The target is an NADPH-dependent FMN reductase-like domain-containing protein from Actinomycetes.

Target sequence: MLMLVGSLRAGSWTRELVDTVPGLLPAGVEATAYDGLGDLPHYDQDLDGDAAPASVLAFREALRSADALVVATPEYNGSIPGVLKNAIDWASRPRGAAPIDGLPAAVLSVSPSPRGAQWAREDLVKVLRVAGAQPLEDALGVATVHEAVVDGAITDADVEAALRLLVGRLVAAGRERQAA

Starting antibody Fv, with heavy (H:) and light (L:) chains each numbered sequentially and target residues left unprefixed: VH: EVKLHQSGAELVNPGASVKISCKAPGYLGLFEFTEWVKQRPGHGLEWIGEILPIRGIANYNEKFKDKATFTADTSSNTAYMQLSSLTSDDSAVYYCAKIVFRYWGQGTTVTVSS VL: DIELTQSPSSMYASLGERVTITCKASQDINNRLNWFQQKPGKSPKTLIYHADMLKDGVPSRFSGSGSGQDYSLIISSLEFEDMGIYYCLQLGYDHNTFGGGTKLELK

Here is the predicted structure of the unmutated complex.
Amino acid sequence: MLMLVGSLRAGSWTRELVDTVPGLLPAGVEATAYDGLGDLPHYDQDLDGDAAPASVLAFREALRSADALVVATPEYNGSIPGVLKNAIDWASRPRGAAPIDGLPAAVLSVSPSPRGAQWAREDLVKVLRVAGAQPLEDALGVATVHEAVVDGAITDADVEAALRLLVGRLVAAGRERQAA
Amino acid sequence: EVKLHQSGAELVNPGASVKISCKAPGYLGLFEFTEWVKQRPGHGLEWIGEILPIRGIANYNEKFKDKATFTADTSSNTAYMQLSSLTSDDSAVYYCAKIVFRYWGQGTTVTVSS
Amino acid sequence: DIELTQSPSSMYASLGERVTITCKASQDINNRLNWFQQKPGKSPKTLIYHADMLKDGVPSRFSGSGSGQDYSLIISSLEFEDMGIYYCLQLGYDHNTFGGGTKLELK
Repeated sequence: MLMLVGSLRAGSWTRELVDTVPGLLPAGVEATAYDGLGDLPHYDQDLDGDAAPASVLAFREALRSADALVVATPEYNGSIPGVLKNAIDWASRPRGAAPIDGLPAAVLSVSPSPRGAQWAREDLVKVLRVAGAQPLEDALGVATVHEAVVDGAITDADVEAALRLLVGRLVAAGRERQAA
Repeated sequence: EVKLHQSGAELVNPGASVKISCKAPGYLGLFEFTEWVKQRPGHGLEWIGEILPIRGIANYNEKFKDKATFTADTSSNTAYMQLSSLTSDDSAVYYCAKIVFRYWGQGTTVTVSS
Repeated sequence: DIELTQSPSSMYASLGERVTITCKASQDINNRLNWFQQKPGKSPKTLIYHADMLKDGVPSRFSGSGSGQDYSLIISSLEFEDMGIYYCLQLGYDHNTFGGGTKLELK
């Protein structure tokens, strides 16, 4: 399981929530957060092909090795952050053989606001689907996240239960893909 | 196929109050707003307002702010709308919806006798 | 508040015909628009969310398009079961608005 965090900022609410995911996984399931999103160059079709940068090749290899994705996002300007969109742009190539193709994905959005980054969550599901991933229809938004996660721990039992359910569905989807 | 379950039809007197429930299975949309919608016979859909069940935060259409009051019970994933000071104009079918209006309840008919 | 003008208010169409229903917002709503179908005596059923995302289980003859202030629901080849009333909805931060509806009847 590979985890993408749409915030580069240390101590972001998005990163704090994602850091709780490994403790929710069943035995034998590994989770790895990808730390290199900030190292990806801006998507450039001229760079995509014969001379793809090393950071892009490493990211694509991490995706090829994953059985499922967790993608977590805040909301910037009513949508997903540029760094996350850029990563997905690279992940959706090469066409017809992209490393993101067919990967089940769980979508998480977080915000201190009551909407829980609703617009970014919806955009991310659409972007992942168009890119060739298989996002779960039931994405999770964590509204008022500052009340739900304190010092790297989920303090809201309902948030924990919902996240466990989402992660459990993702693990099942990843295993079905392997068996196919 | 996921359905929200609303409480049954109500026949009430003018001036009374009524409380409508909307139950979702499990944790479905608990962290998203539950929407409330009015439809009078032969009329279109009208947004009443919404409540975030996990926090009790509500937004009301200004037209309904003195008519409707929203509450929620997170342990049962049930939202409630209370309509007060009922008049014949309040006779309608009331719907709930969740997850950005992607799931709807079956509707609750309120009839205010005249 | 944002106004939605839905057009036409009613229309007749033949089986197999391409049908287009439009929804115009008073300002840019950035694809925050859903489409619903309602049959007599039934609750609304979601067809399209986020302007052009087809809800799972909805027939592929339905599609949504548009951006900014102008949006359309398209039925590529009308079937008998598609008769009913169609609504658009804009979704705001703290206020939502339905269009006036379009009644679709068999010609």

Every structure and outcome here is computed rather than measured, with each effect judged by comparing predicted interfaces.

## Design 1

With the starting antibody as the reference, what does H:I54E + H:I57T + L:Y93K do?

Result: This design is a far poorer predicted binder. In the reference, H:Ile54 and H:Ile57 of CDR-H2 rest against Asp158 and Pro114, while L:Tyr93 of CDR-L3 lies against Arg115 and hydrogen-bonds to it through its own backbone. The variant has no reliable pose. Glutamate near Asp158 and lysine near Arg115 could both meet repulsion, but no swap can be singled out.

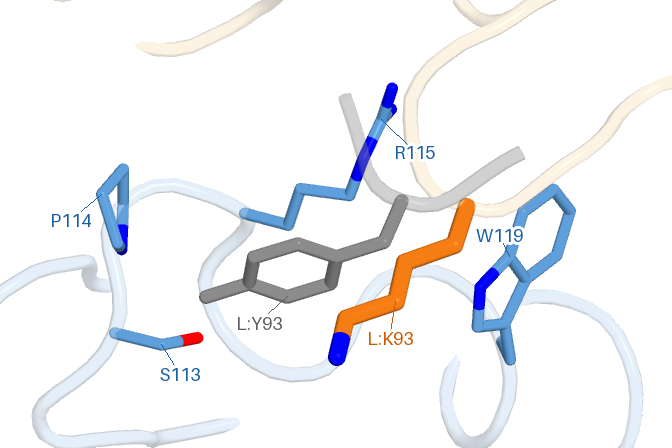
L:Y93K is shown with target Pro114, Arg115 and Trp119, the old side chain in gray, the new in orange and the target residues in blue. The close-ups each come from a single predicted structure, whose polar contacts are dashed; a bond that most other predictions lack is treated as absent in the text.

## Design 2

How does H:R55Y + L:H50S + L:D56N compare with the reference?

Result: The combination gives a much poorer predicted binder. H:Arg55 of CDR-H2 normally hydrogen-bonds to Thr144 and forms salt bridges with Glu147 and Asp156. In CDR-L2, L:His50 lies along a target helix and hydrogen-bonds to Asp123, while L:Asp56 sits near the like-charged Glu137. The new contacts cannot be modelled with confidence. Losing the arginine's charge or the histidine's ring may contribute.

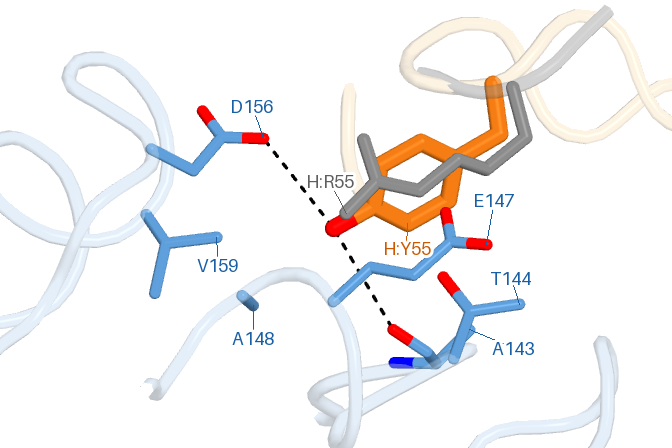
H:R55Y is shown with target Thr144, Glu147 and Asp156.

## Design 3

What follows from adding a hydroxyl in CDR-H1 with H:F31Y?

Result: The antibody becomes a far poorer predicted binder, with no dependable pose. H:Phe31 nestles between Leu140 on a target strand and Asp158, Val159 and Ala162 on a helix. This mostly nonpolar site probably lacks the room or the bonding partner for a hydroxyl.

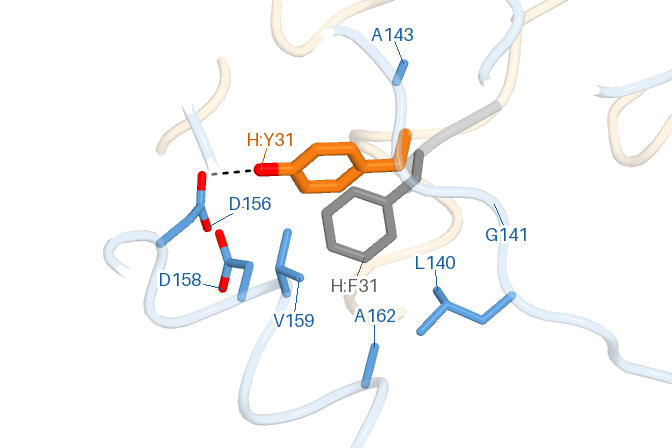
H:F31Y is shown with target Leu140, Asp158, Val159 and Ala162.

## Design 4

What is the effect of L:L91S in CDR-L3?

Result: It makes a far better predicted binder and becomes the reference. L:Leu91 leans on Trp119, whereas L:Ser91 hydrogen-bonds to it through its own backbone. L:Arg32 gains a hydrogen bond to the Trp119 backbone and a salt bridge with Glu122, and L:Asp94 pairs with Arg115. Contacts of L:Tyr93 with Arg115 and H:Val100 with Glu122 are lost. The smaller side chain plausibly lets the light chain settle into a better polar fit.

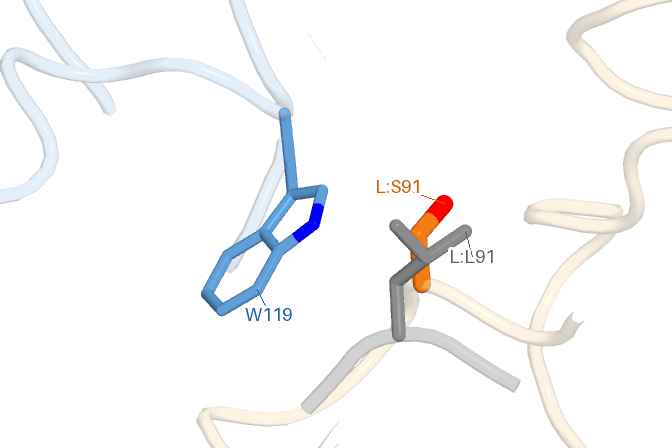
L:L91S is shown with target Trp119.

## Design 5

How does L:D56N fare on its own?

Result: It is about as good a predicted binder as the reference, which stays. The swap removes a negative charge beside Glu137, and L:Asn56 keeps that contact while adding a hydrogen bond from its backbone. The chemistry looks favorable, so the contacts do not explain the lack of change.

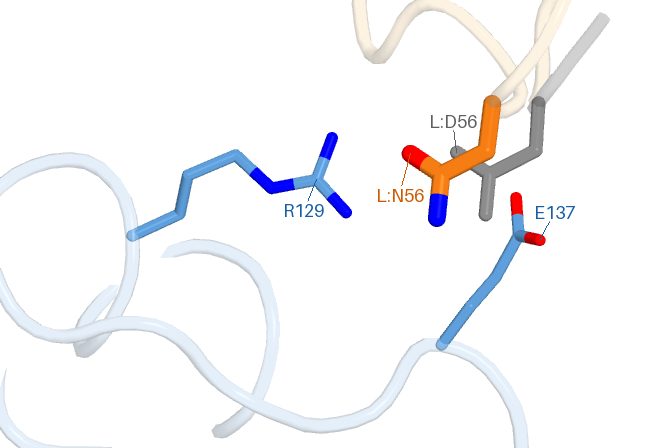
L:D56N is shown with target Arg129 and Glu137.

## Design 6

What happens with H:I57T alone?

Result: The design is neither a better nor a poorer predicted binder, and the swap is not kept. H:Thr57 touches Pro114 as isoleucine does, suggesting that a smaller branched side chain suffices. Elsewhere, H:Phe31 shifts from Asp158 to Asp156, H:Tyr27 leaves Ala161, and H:Glu32 loses its salt bridge with Arg121, all at no evident net cost.

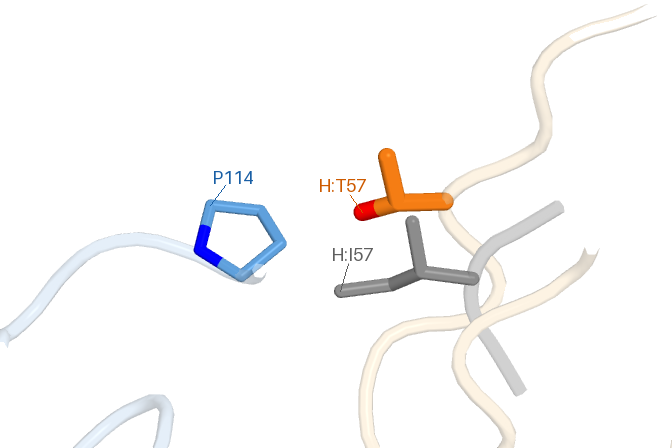
H:I57T is shown with target Pro114.

## Design 7

Where does H:L52F + L:N31I + L:D94T stand against the reference?

Result: A much poorer predicted binder emerges. In the reference, H:Leu52 of CDR-H2 meets Pro114, L:Asn31 of CDR-L1 grazes Lys126, and L:Asp94 of CDR-L3 forms a salt bridge with Arg115. The variant cannot be placed reliably. Threonine cannot supply that salt bridge, and phenylalanine may crowd the proline, but their effects are not separated.

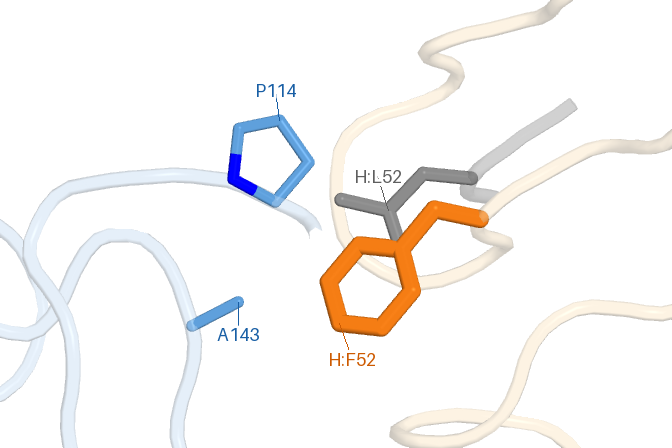
H:L52F is shown with target Pro114 and Ala143.

## Design 8

What does H:E32Q + H:F101Y + L:N30F bring?

Result: This is a better predicted binder, and all three swaps enter the reference. In CDR-H1, H:Glu32 pairs with Arg121, while its replacement H:Gln32 only brushes Asp138 and Ala139. Neither H:101 in CDR-H3 nor L:30 in CDR-L1 contacts the target consistently, before or after.

Nearby, H:Tyr27 gains a hydrogen bond to Asp158, and H:Leu28 settles against Asp138 and Ala162. H:Leu30 leaves Asp158, and H:Phe33 and H:Leu52 leave Pro114. A reseated CDR-H1 may explain the gain, though no single swap can take the credit.

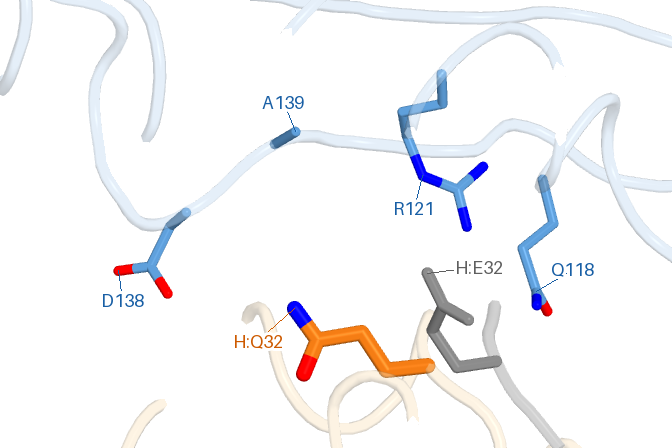
H:E32Q is shown with target Arg121, Asp138 and Ala139.

## Design 9

How does the antibody respond to H:I54D?

Result: It is a poorer predicted binder, so isoleucine stays. H:Ile54 rests against Asp158, but H:Asp54 finds no lasting partner. H:Tyr27 loses its hydrogen bond to Asp158 and its contact with Ala161, and H:Leu28 leaves Asp138, although H:Leu30, H:Phe33 and H:Leu52 recover their earlier contacts. Repulsion from Asp156 and Asp158 is a likely cause, which would also fit the glutamate at this position in Design 1.

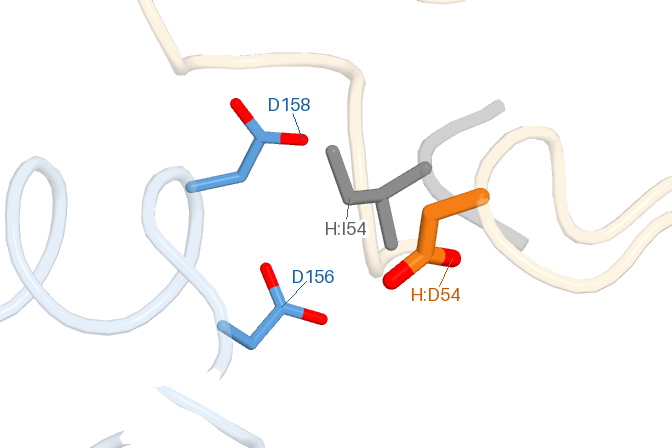
H:I54D is shown with target Asp156 and Asp158.

## Design 10

What comes of H:G29W in CDR-H1?

Result: The swap yields a better predicted binder and is carried into the reference. H:Gly29 has no regular contact with the target, and even H:Trp29 only skims Asp138. The gains lie elsewhere: H:Leu28 reaches Leu166, H:Arg55 lies against Ala143, and framework residue H:Lys3 forms a salt bridge with Glu137. Replacing a flexible glycine may help indirectly, by steadying or reshaping the loop.

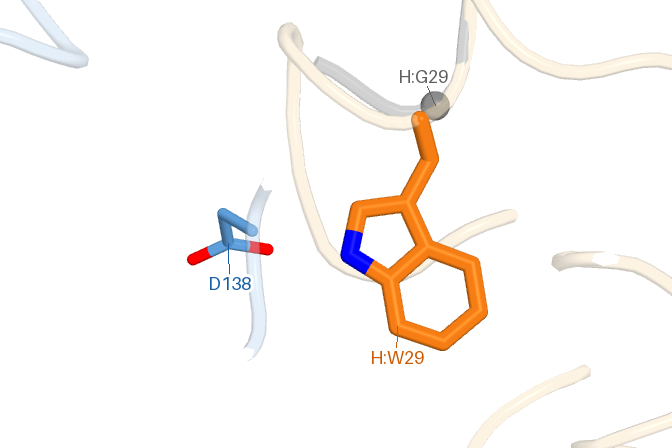
H:G29W is shown with target Asp138.

## Design 11

What is the outcome of H:L28E + H:V100I + L:S91L?

Result: The design is a far poorer predicted binder, and its pose is uncertain. In the reference, H:Leu28 fits against Asp138, Ala162, Leu165 and Leu166, H:Val100 of CDR-H3 touches Gln118 and Glu122, and L:Ser91 hydrogen-bonds to Trp119. Glutamate would put a negative charge on a nonpolar patch beside an aspartate, and leucine at L:91 reverses the helpful swap of Design 4. Either could be costly, and the isoleucine's share is unknown.

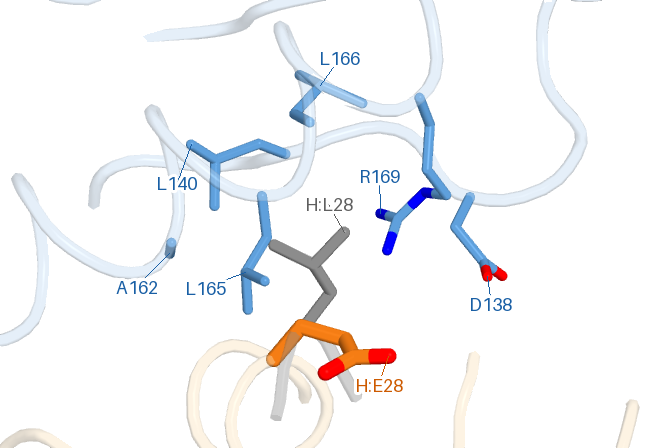
H:L28E is shown with target Asp138, Ala162, Leu165 and Leu166.

## Design 12

How does H:R55I + L:R32K + L:Y93V perform?

Result: These swaps produce a much poorer predicted binder. H:Arg55 hydrogen-bonds to Thr144 and the Ala143 backbone and pairs with Asp156, whereas H:Ile55 just grazes Ala143 and Thr144. In CDR-L1, L:Lys32 keeps the arginine's contact with Trp119 and salt bridge with Asp123, but loses the bridge to Glu122 and the hydrogen bonds to the Gly78 and Trp119 backbones.

L:Val93 gives up the tyrosine's faint touch on Trp119. L:Asp94 also parts from Arg115, while H:Arg102 picks up Glu122. Arginine's broad charged tip can bond in several directions at once, so the arginine swaps are plausible causes, though neither is isolated.

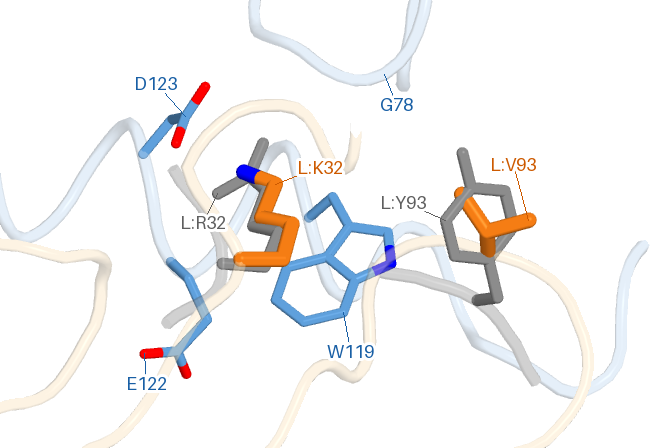
L:R32K + L:Y93V is shown with target Gly78, Trp119, Glu122 and Asp123.

## Design 13

What does H:F31V do to the reference?

Result: It leaves a far poorer predicted binder. H:Val31 still touches Leu140 but lacks the phenylalanine's contacts with Asp158, Val159 and Ala162. H:Ile54 gains Val159, while H:Lys3 loses Glu137 and H:Arg55 no longer lies against Ala143. Taken with Design 3, this suggests a site closely matched to phenylalanine, with valine too small and tyrosine too long or too polar.

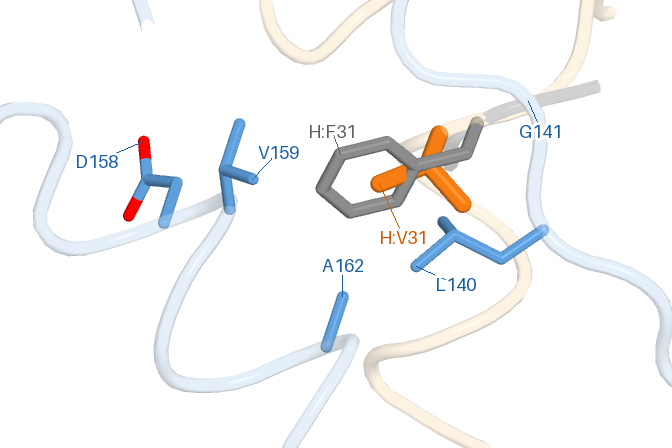
H:F31V is shown with target Leu140, Asp158, Val159 and Ala162.

## Design 14

How does H:V100T in CDR-H3 compare?

Result: As a predicted binder it is about level with the reference, so valine stays. H:Val100 sits against Gln118 and Glu122, and the similarly shaped H:Thr100 hydrogen-bonds to both while still resting on Glu122. The new bonds may simply repay the cost of taking these polar groups out of water.

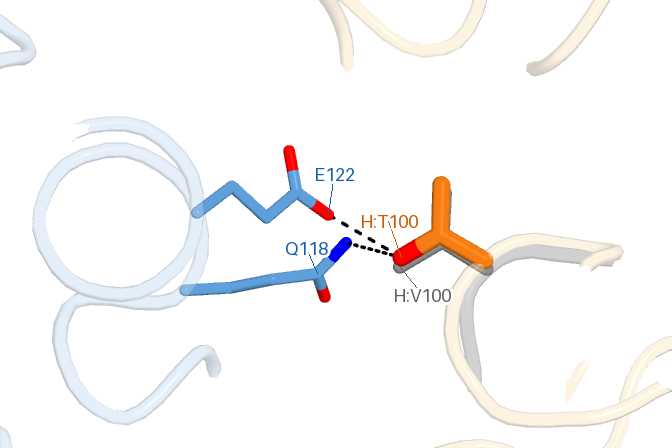
H:V100T is shown with target Gln118 and Glu122.

## Design 15

What results from H:F33E in CDR-H1?

Result: This variant is a poorer predicted binder and is not kept. H:Phe33 lies against Arg115, but H:Glu33 only brushes Arg115, Gln118 and Arg121 and forms no salt bridge. H:Val100 also loses Gln118. The ring's broad contact with arginine seems to be worth more than an opposite charge that fails to pair.

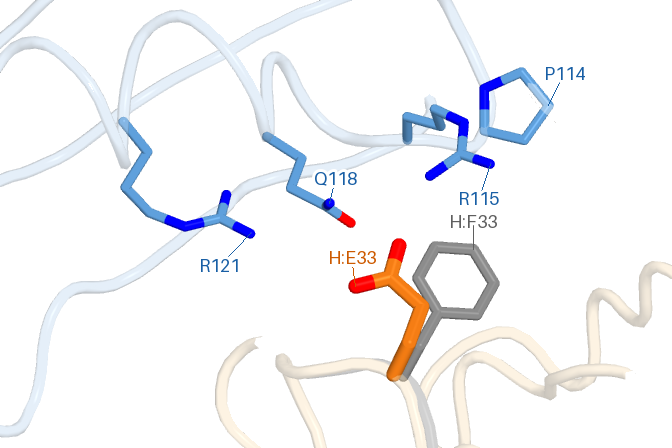
H:F33E is shown with target Arg115, Gln118 and Arg121.

## What the predictions favor

The best overall is Design 10, which carries H:G29W + H:E32Q + H:F101Y + L:N30F + L:L91S. It is a far better predicted binder than the starting antibody, and its interface is modelled with confidence.

Final sequence: VH: EVKLHQSGAELVNPGASVKISCKAPGYLWLFQFTEWVKQRPGHGLEWIGEILPIRGIANYNEKFKDKATFTADTSSNTAYMQLSSLTSDDSAVYYCAKIVYRYWGQGTTVTVSS VL: DIELTQSPSSMYASLGERVTITCKASQDIFNRLNWFQQKPGKSPKTLIYHADMLKDGVPSRFSGSGSGQDYSLIISSLEFEDMGIYYCLQSGYDHNTFGGGTKLELK

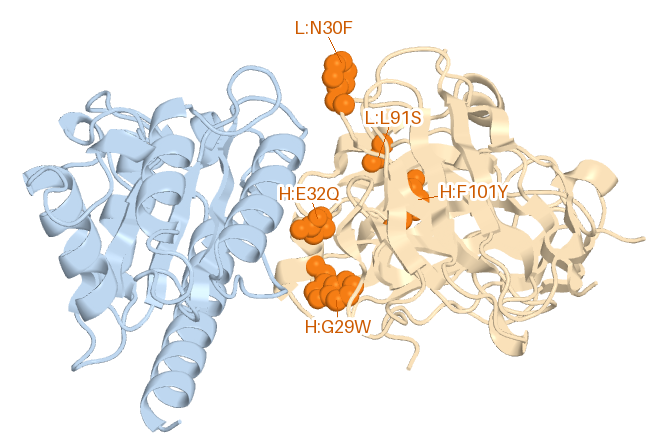
The whole final complex is shown with the target in pale blue, the binder in pale orange and side chains that differ from the start as orange spheres.

On the heavy chain, the predictions favor phenylalanine at H:31, between Leu140 and the helix bearing Val159 and Ala162. H:Tyr27 and H:Leu28 cover the same helix, and tryptophan at H:29 seems to support them indirectly. The acidic edge at Asp156 and Asp158 appears to suit nonpolar H:Ile54 and positive H:Arg55. Arg115 is met by the ring of H:Phe33 and by salt bridges from H:Glu50 and L:Asp94.

On the light chain, they favor serine over leucine at L:91 beside Trp119, with L:Arg32 reaching Glu122, Asp123 and nearby backbone. L:His50 and L:Asp52 complete this side by bonding to Asp123 and Lys126. The case for keeping L:Arg32, L:His50, L:Asp94, H:Leu28 and H:Arg55 rests on contacts and combined swaps, so it is less certain.

Threonine at H:57 or H:100 and asparagine at L:56 are tolerated without predicted gain. The clearest changes to avoid are tyrosine or valine at H:31, an acidic side chain at H:54 or H:33, and a return to leucine at L:91.